Q: The target is an N-acetyltransferase from Flaviflexus.

Target sequence: MIIRPAIRADLDAVASNLGTVFAADPSLGWVLRKADDPESLLADFYRLIIDSAFERGIIDVAEDEGDFLGSAVWTAPGQEVPASVLRKALPLVRRLGKAAPTLLRYLRAYSAVKIPFPAWHLEVIAVTERARGRGVGSALLDAGLERCGDEAARLEATSTRAAKLYASRGFVPLGEVKTPAPVPEIIMWKPSSTLLA

Starting minibinder: MSKEEIKKELLKVAERIKEKKYPDYKPNVEKSEDGNNYFLVFYTKEEYGEIITVPADDLEKINDLDLDEEDKKLLKEILKKA

The two are predicted to dock like this:
Amino acid sequence: MIIRPAIRADLDAVASNLGTVFAADPSLGWVLRKADDPESLLADFYRLIIDSAFERGIIDVAEDEGDFLGSAVWTAPGQEVPASVLRKALPLVRRLGKAAPTLLRYLRAYSAVKIPFPAWHLEVIAVTERARGRGVGSALLDAGLERCGDEAARLEATSTRAAKLYASRGFVPLGEVKTPAPVPEIIMWKPSSTLLA
Amino acid sequence: MSKEEIKKELLKVAERIKEKKYPDYKPNVEKSEDGNNYFLVFYTKEEYGEIITVPADDLEKINDLDLDEEDKKLLKEILKKA
């Protein structure tokens, strides 16, 4: 297994895997459960995100002899999703159907987040079903953290298992996004390491 | 003063605040990208952290923070040197 930067040929597999994983996510998947075909909707949405991230951020891919195993998408400190990406997502609104009110509450919860200082943001991390239990998620996380160096990092954990992995790498809970889903998203932060006397 | 020296001095004030308000927390200092704020961040492994926003662009706003007068004075003295 190797971890490497994504190339354009990877992006279809990355988007498809993100759609599958996050349709089953206990927070965002629950929010979108009433949409027609949430997996396809999420794959299309994530394709817009990763196309932007390919040019502006960092996408890592895990593979084994050409077999795609997973990916992680990072945004550098001070970077934001461009307005053009948000505009390109507007046609997807029509596909929300009955999920639209719940997604609005989800987005409102995110607008209330109080982390105003810059950090590397792990936007998403996903592993294929066939690659689960092989340490792919931790390898992707470690590769991204090596790139972050001494700078702070942050993320949102949606499960106890994920939170334990992040805690083992120095992330600590800093707050939560209280979404309408039955589980909170836990904001976790890895402090920068540049402040020693 | 350099950025690192300012953060080190602010961390000393954060340690004073930690001892009074957040004894089980660890302090850290972060700076906003635009330079207009510093953040005193108090964290543990078990409970959600606390953040105190310290304005660096208008030192009189420090008077509005929920801190004792000596800590407010120390913050202003450090940031005047920035």

All structures and outcomes here are computed predictions rather than measurements of binding.

The first trial changes binder Val41 to Phe and Thr44 to Val. Val41, on strand 2, rests against target Phe117 and Trp189, while loop residue Thr44 grazes target Val172 and Pro173. What happens?

A: The pair is predicted to be harmful, so the starting design remains the template, the best design so far. The variant has no reliable placement on the target. A phenyl ring may fit poorly at 41, though either change could be responsible.

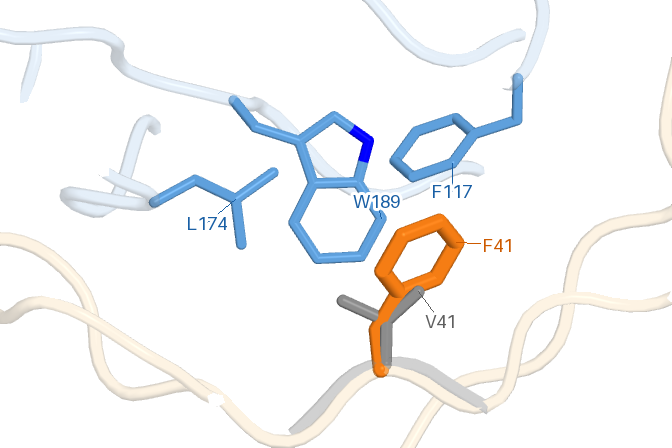
Val41 to Phe, overlaid on the earlier pose near target Phe117 and Trp189, with the old side chain gray, the new one orange and target residues blue. Throughout, dashed lines are the polar contacts of just the one model drawn; the text counts only contacts that most of the models share.

Q: What about binder Glu4 to Tyr, Tyr43 to Val and Lys45 to Tyr? Glu4, on helix 1, brushes target Thr194 and Leu195. Tyr43, on strand 2, lies against target Val172, Trp189 and Pro191, and loop residue Lys45 skims target Val172 and Pro173.

A: These are predicted to be helpful, and all three enter the template. Tyr4 sits against target Thr194 and Leu195, and Tyr45 reaches target Ala167. Val43 keeps target Val172 and Trp189, while binder Asn28 picks up Pro191. A smaller residue at 43 may let the sheet settle better.

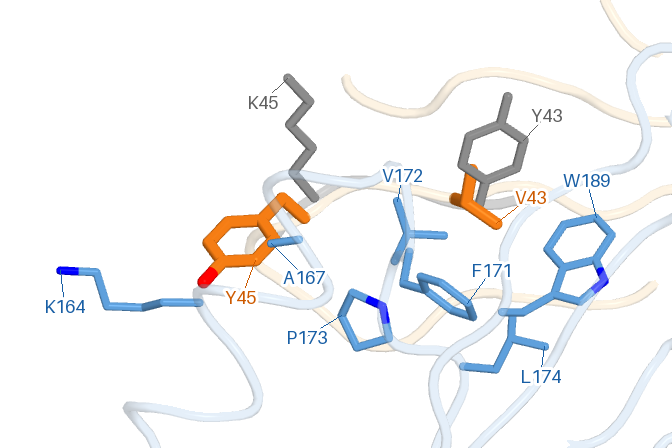
Tyr43 to Val and Lys45 to Tyr, with target Ala167, Val172 and Trp189.

Q: Next come binder Tyr4 to Trp, Lys8 to Phe and Ile51 to Met. Tyr4 contacts target Thr194 and Leu195, its helix neighbor Lys8 has no consistent partner, and Ile51, on strand 3, grazes target Phe117. How do they fare?

A: They are predicted to be very harmful and are dropped. Phe8 meets target Leu196 and Met51 meets target Pro116, but Trp4 only brushes target Asp150, Ser193 and Leu196. Despite new hydrogen bonds to target Ser192, binder Lys7 loses target Leu195 and binder Val41 loses target Phe117. The lost packing may outweigh the gains.

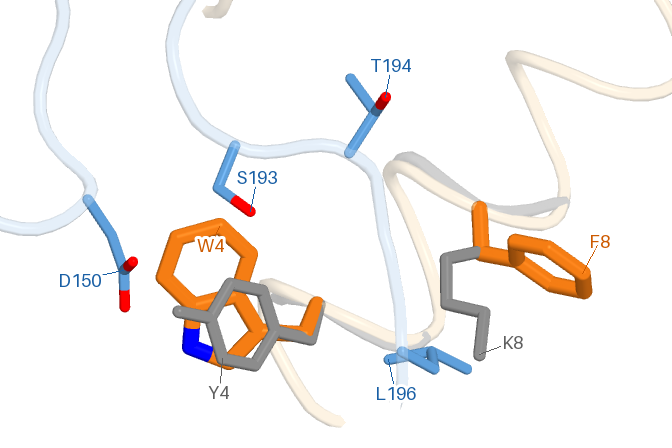
Tyr4 to Trp and Lys8 to Phe near target Asp150, Ser193 and Leu196, with the old binder overlaid on the new pose.

Q: And binder Tyr4 to Leu with Gly49 to Val? Tyr4 lies against target Thr194 and Leu195, and loop residue Gly49 shares a backbone hydrogen bond with target Pro173.

A: The template stays, as this is predicted to be very harmful. No dependable complex emerges. Valine may disturb a backbone shape that glycine allows, but its effect is not isolated.

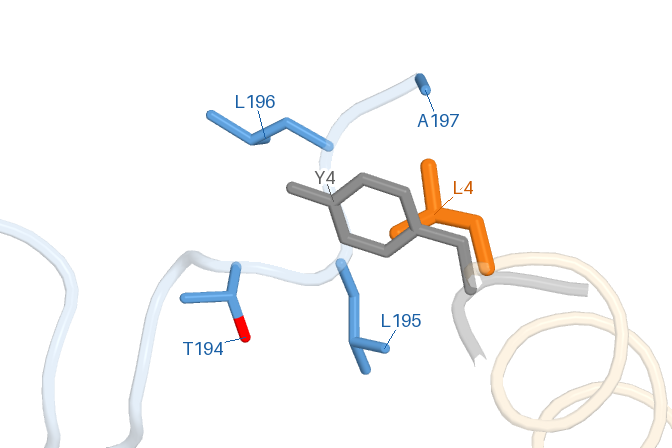
Tyr4 to Leu, overlaid on the earlier pose near target Thr194 and Leu195.

Q: Binder Glu47, in a loop, just reaches target Pro173. What does Glu47 to Asp do?

A: It is predicted to be harmful and is not kept. Asp47 still grazes Pro173, but binder Lys7 and Tyr45 lose target Leu195 and Ala167, respectively, suggesting an indirect shift in the fit.

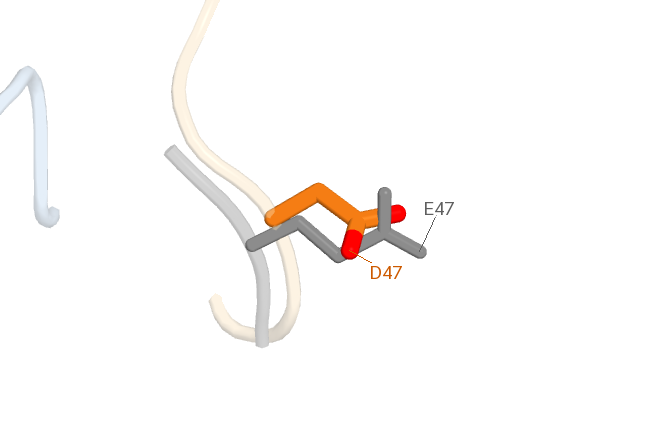
Glu47 to Asp on the binder.

Q: How about binder Phe39 to Tyr and Tyr45 to Lys? Phe39, on strand 2, covers target Pro116 and Phe117, and Tyr45 contacts target Ala167.

A: Both are carried forward, since together they are predicted to be helpful. Tyr39 keeps the same partners, while Lys45 only skims target Pro173. An aromatic ring at 39 plausibly suits those two target rings, and the Ala167 contact seems dispensable.

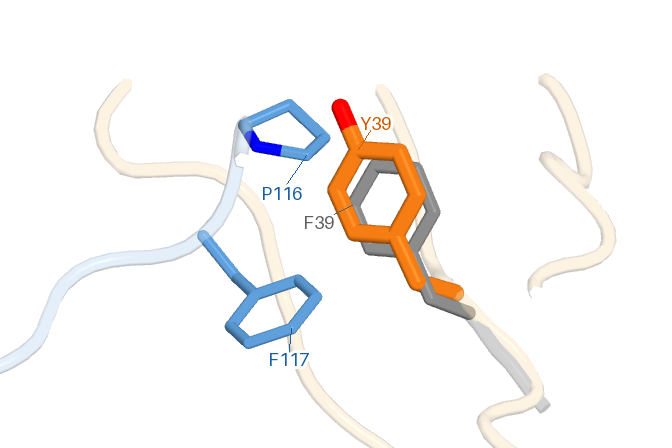
Phe39 to Tyr, with target Pro116 and Phe117.

Q: Now take binder Ser32 to Leu and Val41 to Leu. Loop residue Ser32 brushes target Pro116 and Pro118, and Val41 sits on target Phe117 and Trp189. What follows?

A: This pair is predicted to be very harmful and is discarded. The binder's position becomes uncertain. Leucine lacks valine's strand-favoring beta branch, which may matter at 41, though Leu32 could also contribute.

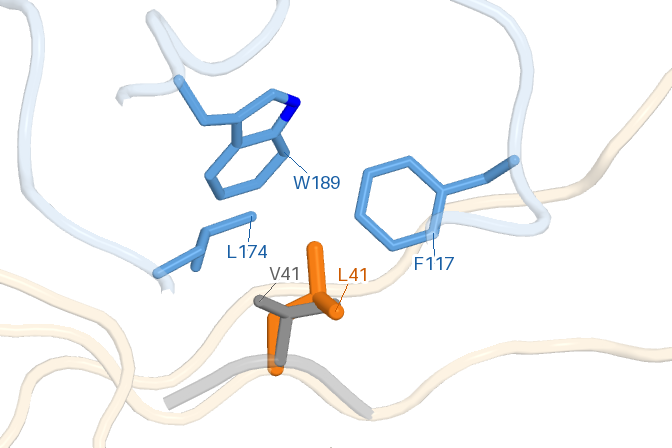
Val41 to Leu, overlaid on the earlier pose near target Phe117 and Trp189.

Q: What of binder Tyr4 to Glu, Thr44 to Ser and Glu46 to Asp? Tyr4 now only grazes target Leu195. In the loop, Thr44 lightly touches target Val172 and Pro173, and Glu46 skims the latter.

A: The set is predicted to be harmless, with no gain, so the template stands. Glu4 brushes target Thr194 and Leu195, Ser44 keeps its light contacts, and Asp46 has no regular partner. Binder Glu30 loses a hydrogen bond to target Ser192, apparently at little cost.

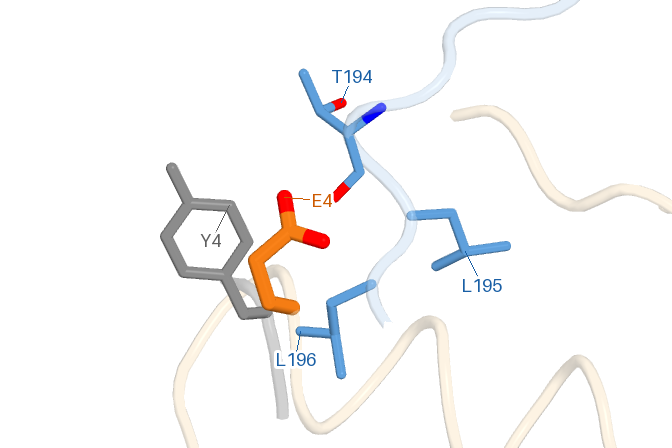
Tyr4 to Glu, with target Thr194 and Leu195.

Q: Binder Val43 rests on target Val172 and Trp189. What about changing Val43 to Tyr, its starting identity?

A: The reversal is predicted to be very harmful, so valine stays. Tyr43 adds target Pro191, and binder Asn28 gains a hydrogen bond to the backbone of target Ser192. More contacts need not mean a better fit: the large ring probably keeps the sheet from seating well.

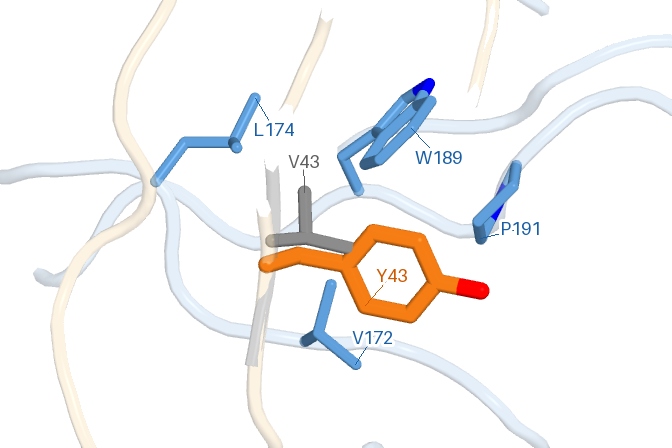
Val43 to Tyr, with target Val172, Trp189 and Pro191.

Q: And binder Glu46 to Lys, where the glutamate skims target Pro173?

A: Reversing this charge is predicted to be harmless, though it is not adopted. Lys46 makes no lasting target contact, which may explain the indifference.

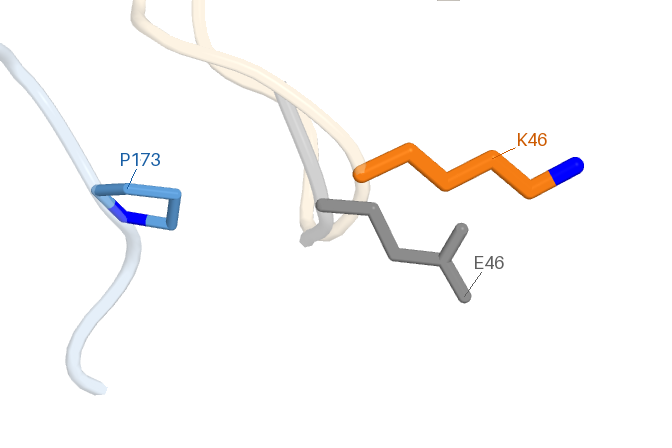
Glu46 to Lys, with target Pro173.

Q: Consider binder Asn28 to Gly and Tyr39 to Arg. Asn28, on strand 1, meets target Trp189 and Pro191, and Tyr39 covers target Pro116 and Phe117. What is the outcome?

A: Together they are predicted to be very harmful, and neither is kept. The binder cannot be placed reliably. Removing one side chain and swapping a ring for a charge could each cost nonpolar packing.

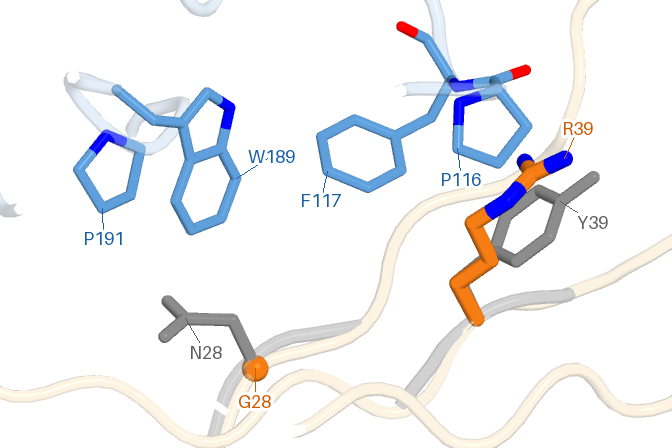
Tyr39 to Arg and Asn28 to Gly, overlaid on the earlier pose near target Pro116, Phe117, Trp189 and Pro191.

Q: What about binder Tyr4 to Glu, Glu30 to Arg and Glu33 to Asp? Glu30, on strand 1, lies against target Phe117 and Trp189 and hydrogen-bonds to target Ser192. Tyr4 grazes target Leu195, and loop residue Glu33 brushes target Gly78 and Pro118.

A: This trial is predicted to be very harmful, leaving the template unchanged. No trustworthy arrangement is found. Arg30 is the likeliest cause, given its central position and the earlier tolerance of Glu4, but that is an inference.

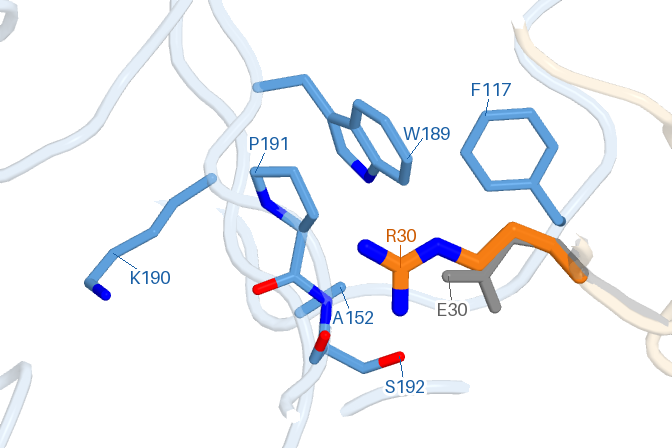
Glu30 to Arg, overlaid on the earlier pose near target Phe117, Trp189 and Ser192.

Q: How do binder Asn28 to Phe and Val41 to Ile fare? Asn28 contacts target Trp189 and Pro191, and Val41 contacts target Phe117 and Trp189.

A: They are predicted to be harmless but no better, and are not retained. Both positions keep their partners, while binder Glu30 loses its bond to target Ser192. Isoleucine may fit because it shares valine's beta branch.

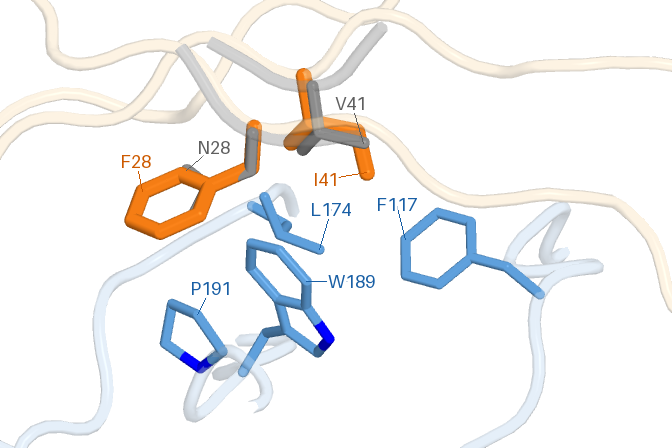
Val41 to Ile and Asn28 to Phe, with target Phe117, Trp189 and Pro191.

Q: In the binder's loops, Asp24 has no stable target contact and Thr44 grazes target Val172 and Pro173. What do Asp24 to Lys and Thr44 to Asp bring?

A: The combination is predicted to be helpful and joins the template. Contacts at both positions stay the same and do not explain the gain.

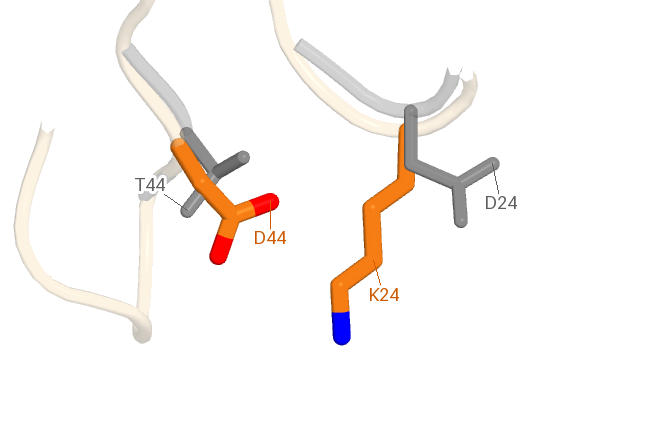
Thr44 to Asp and Asp24 to Lys on the binder.

Q: And binder Lys31 to Val, on strand 1, where lysine brushes target Phe117 and Pro118?

A: This change is predicted to be helpful and is kept. Val31 makes the same light contacts, so the benefit may come from steadying the strand.

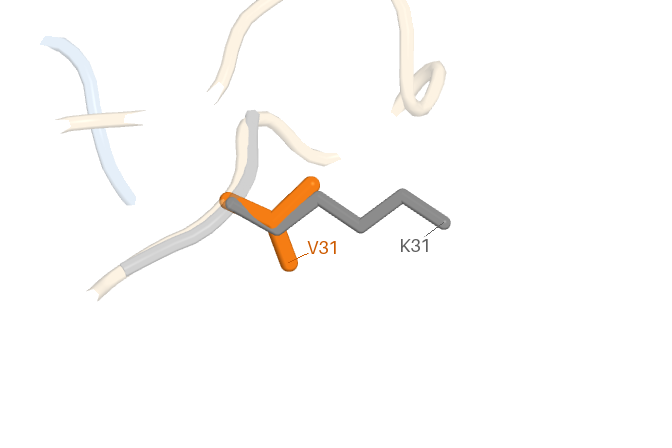
Lys31 to Val on the binder.

Q: Which design is best overall?

A: The current template, predicted to be far better than the start, with a confidently modelled interface. Its new residues are Tyr4, Lys24, Val31, Tyr39, Val43 and Asp44.

Final sequence: MSKYEIKKELLKVAERIKEKKYPKYKPNVEVSEDGNNYYLVFVDKEEYGEIITVPADDLEKINDLDLDEEDKKLLKEILKKA

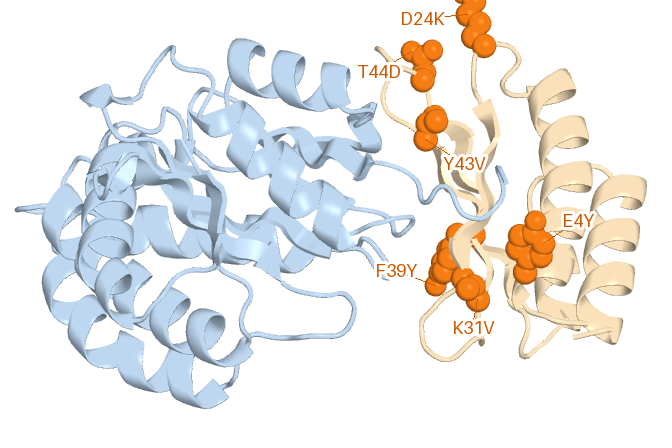
The final complex, with the target pale blue, the binder pale orange and side chains that differ from the start as orange spheres.

Q: What does this target want from a binder?

A: The predictions favor a sheet covering target Pro116, Phe117, Val172 and Trp189. On the binder, that means an aromatic residue at 39, beta-branched valine or isoleucine at 41 and, most clearly, compact valine at 43. Binder Glu30, Ile51 and asparagine or phenylalanine at 28 surround this core, while Tyr4, which seems replaceable, and Lys7 meet target Leu195.

The favored designs also keep binder Gly49 for its backbone bond to target Pro173. Binder Tyr48, never varied, lies along target Pro173 through Glu176 and Ile186, hydrogen-bonding to Glu176.

The predictions argue against tyrosine at binder position 43 and aspartate at 47. Phenylalanine or leucine at 41, arginine at 30 or 39, glycine at 28 and valine at 49 also look risky, though each appears only alongside other changes.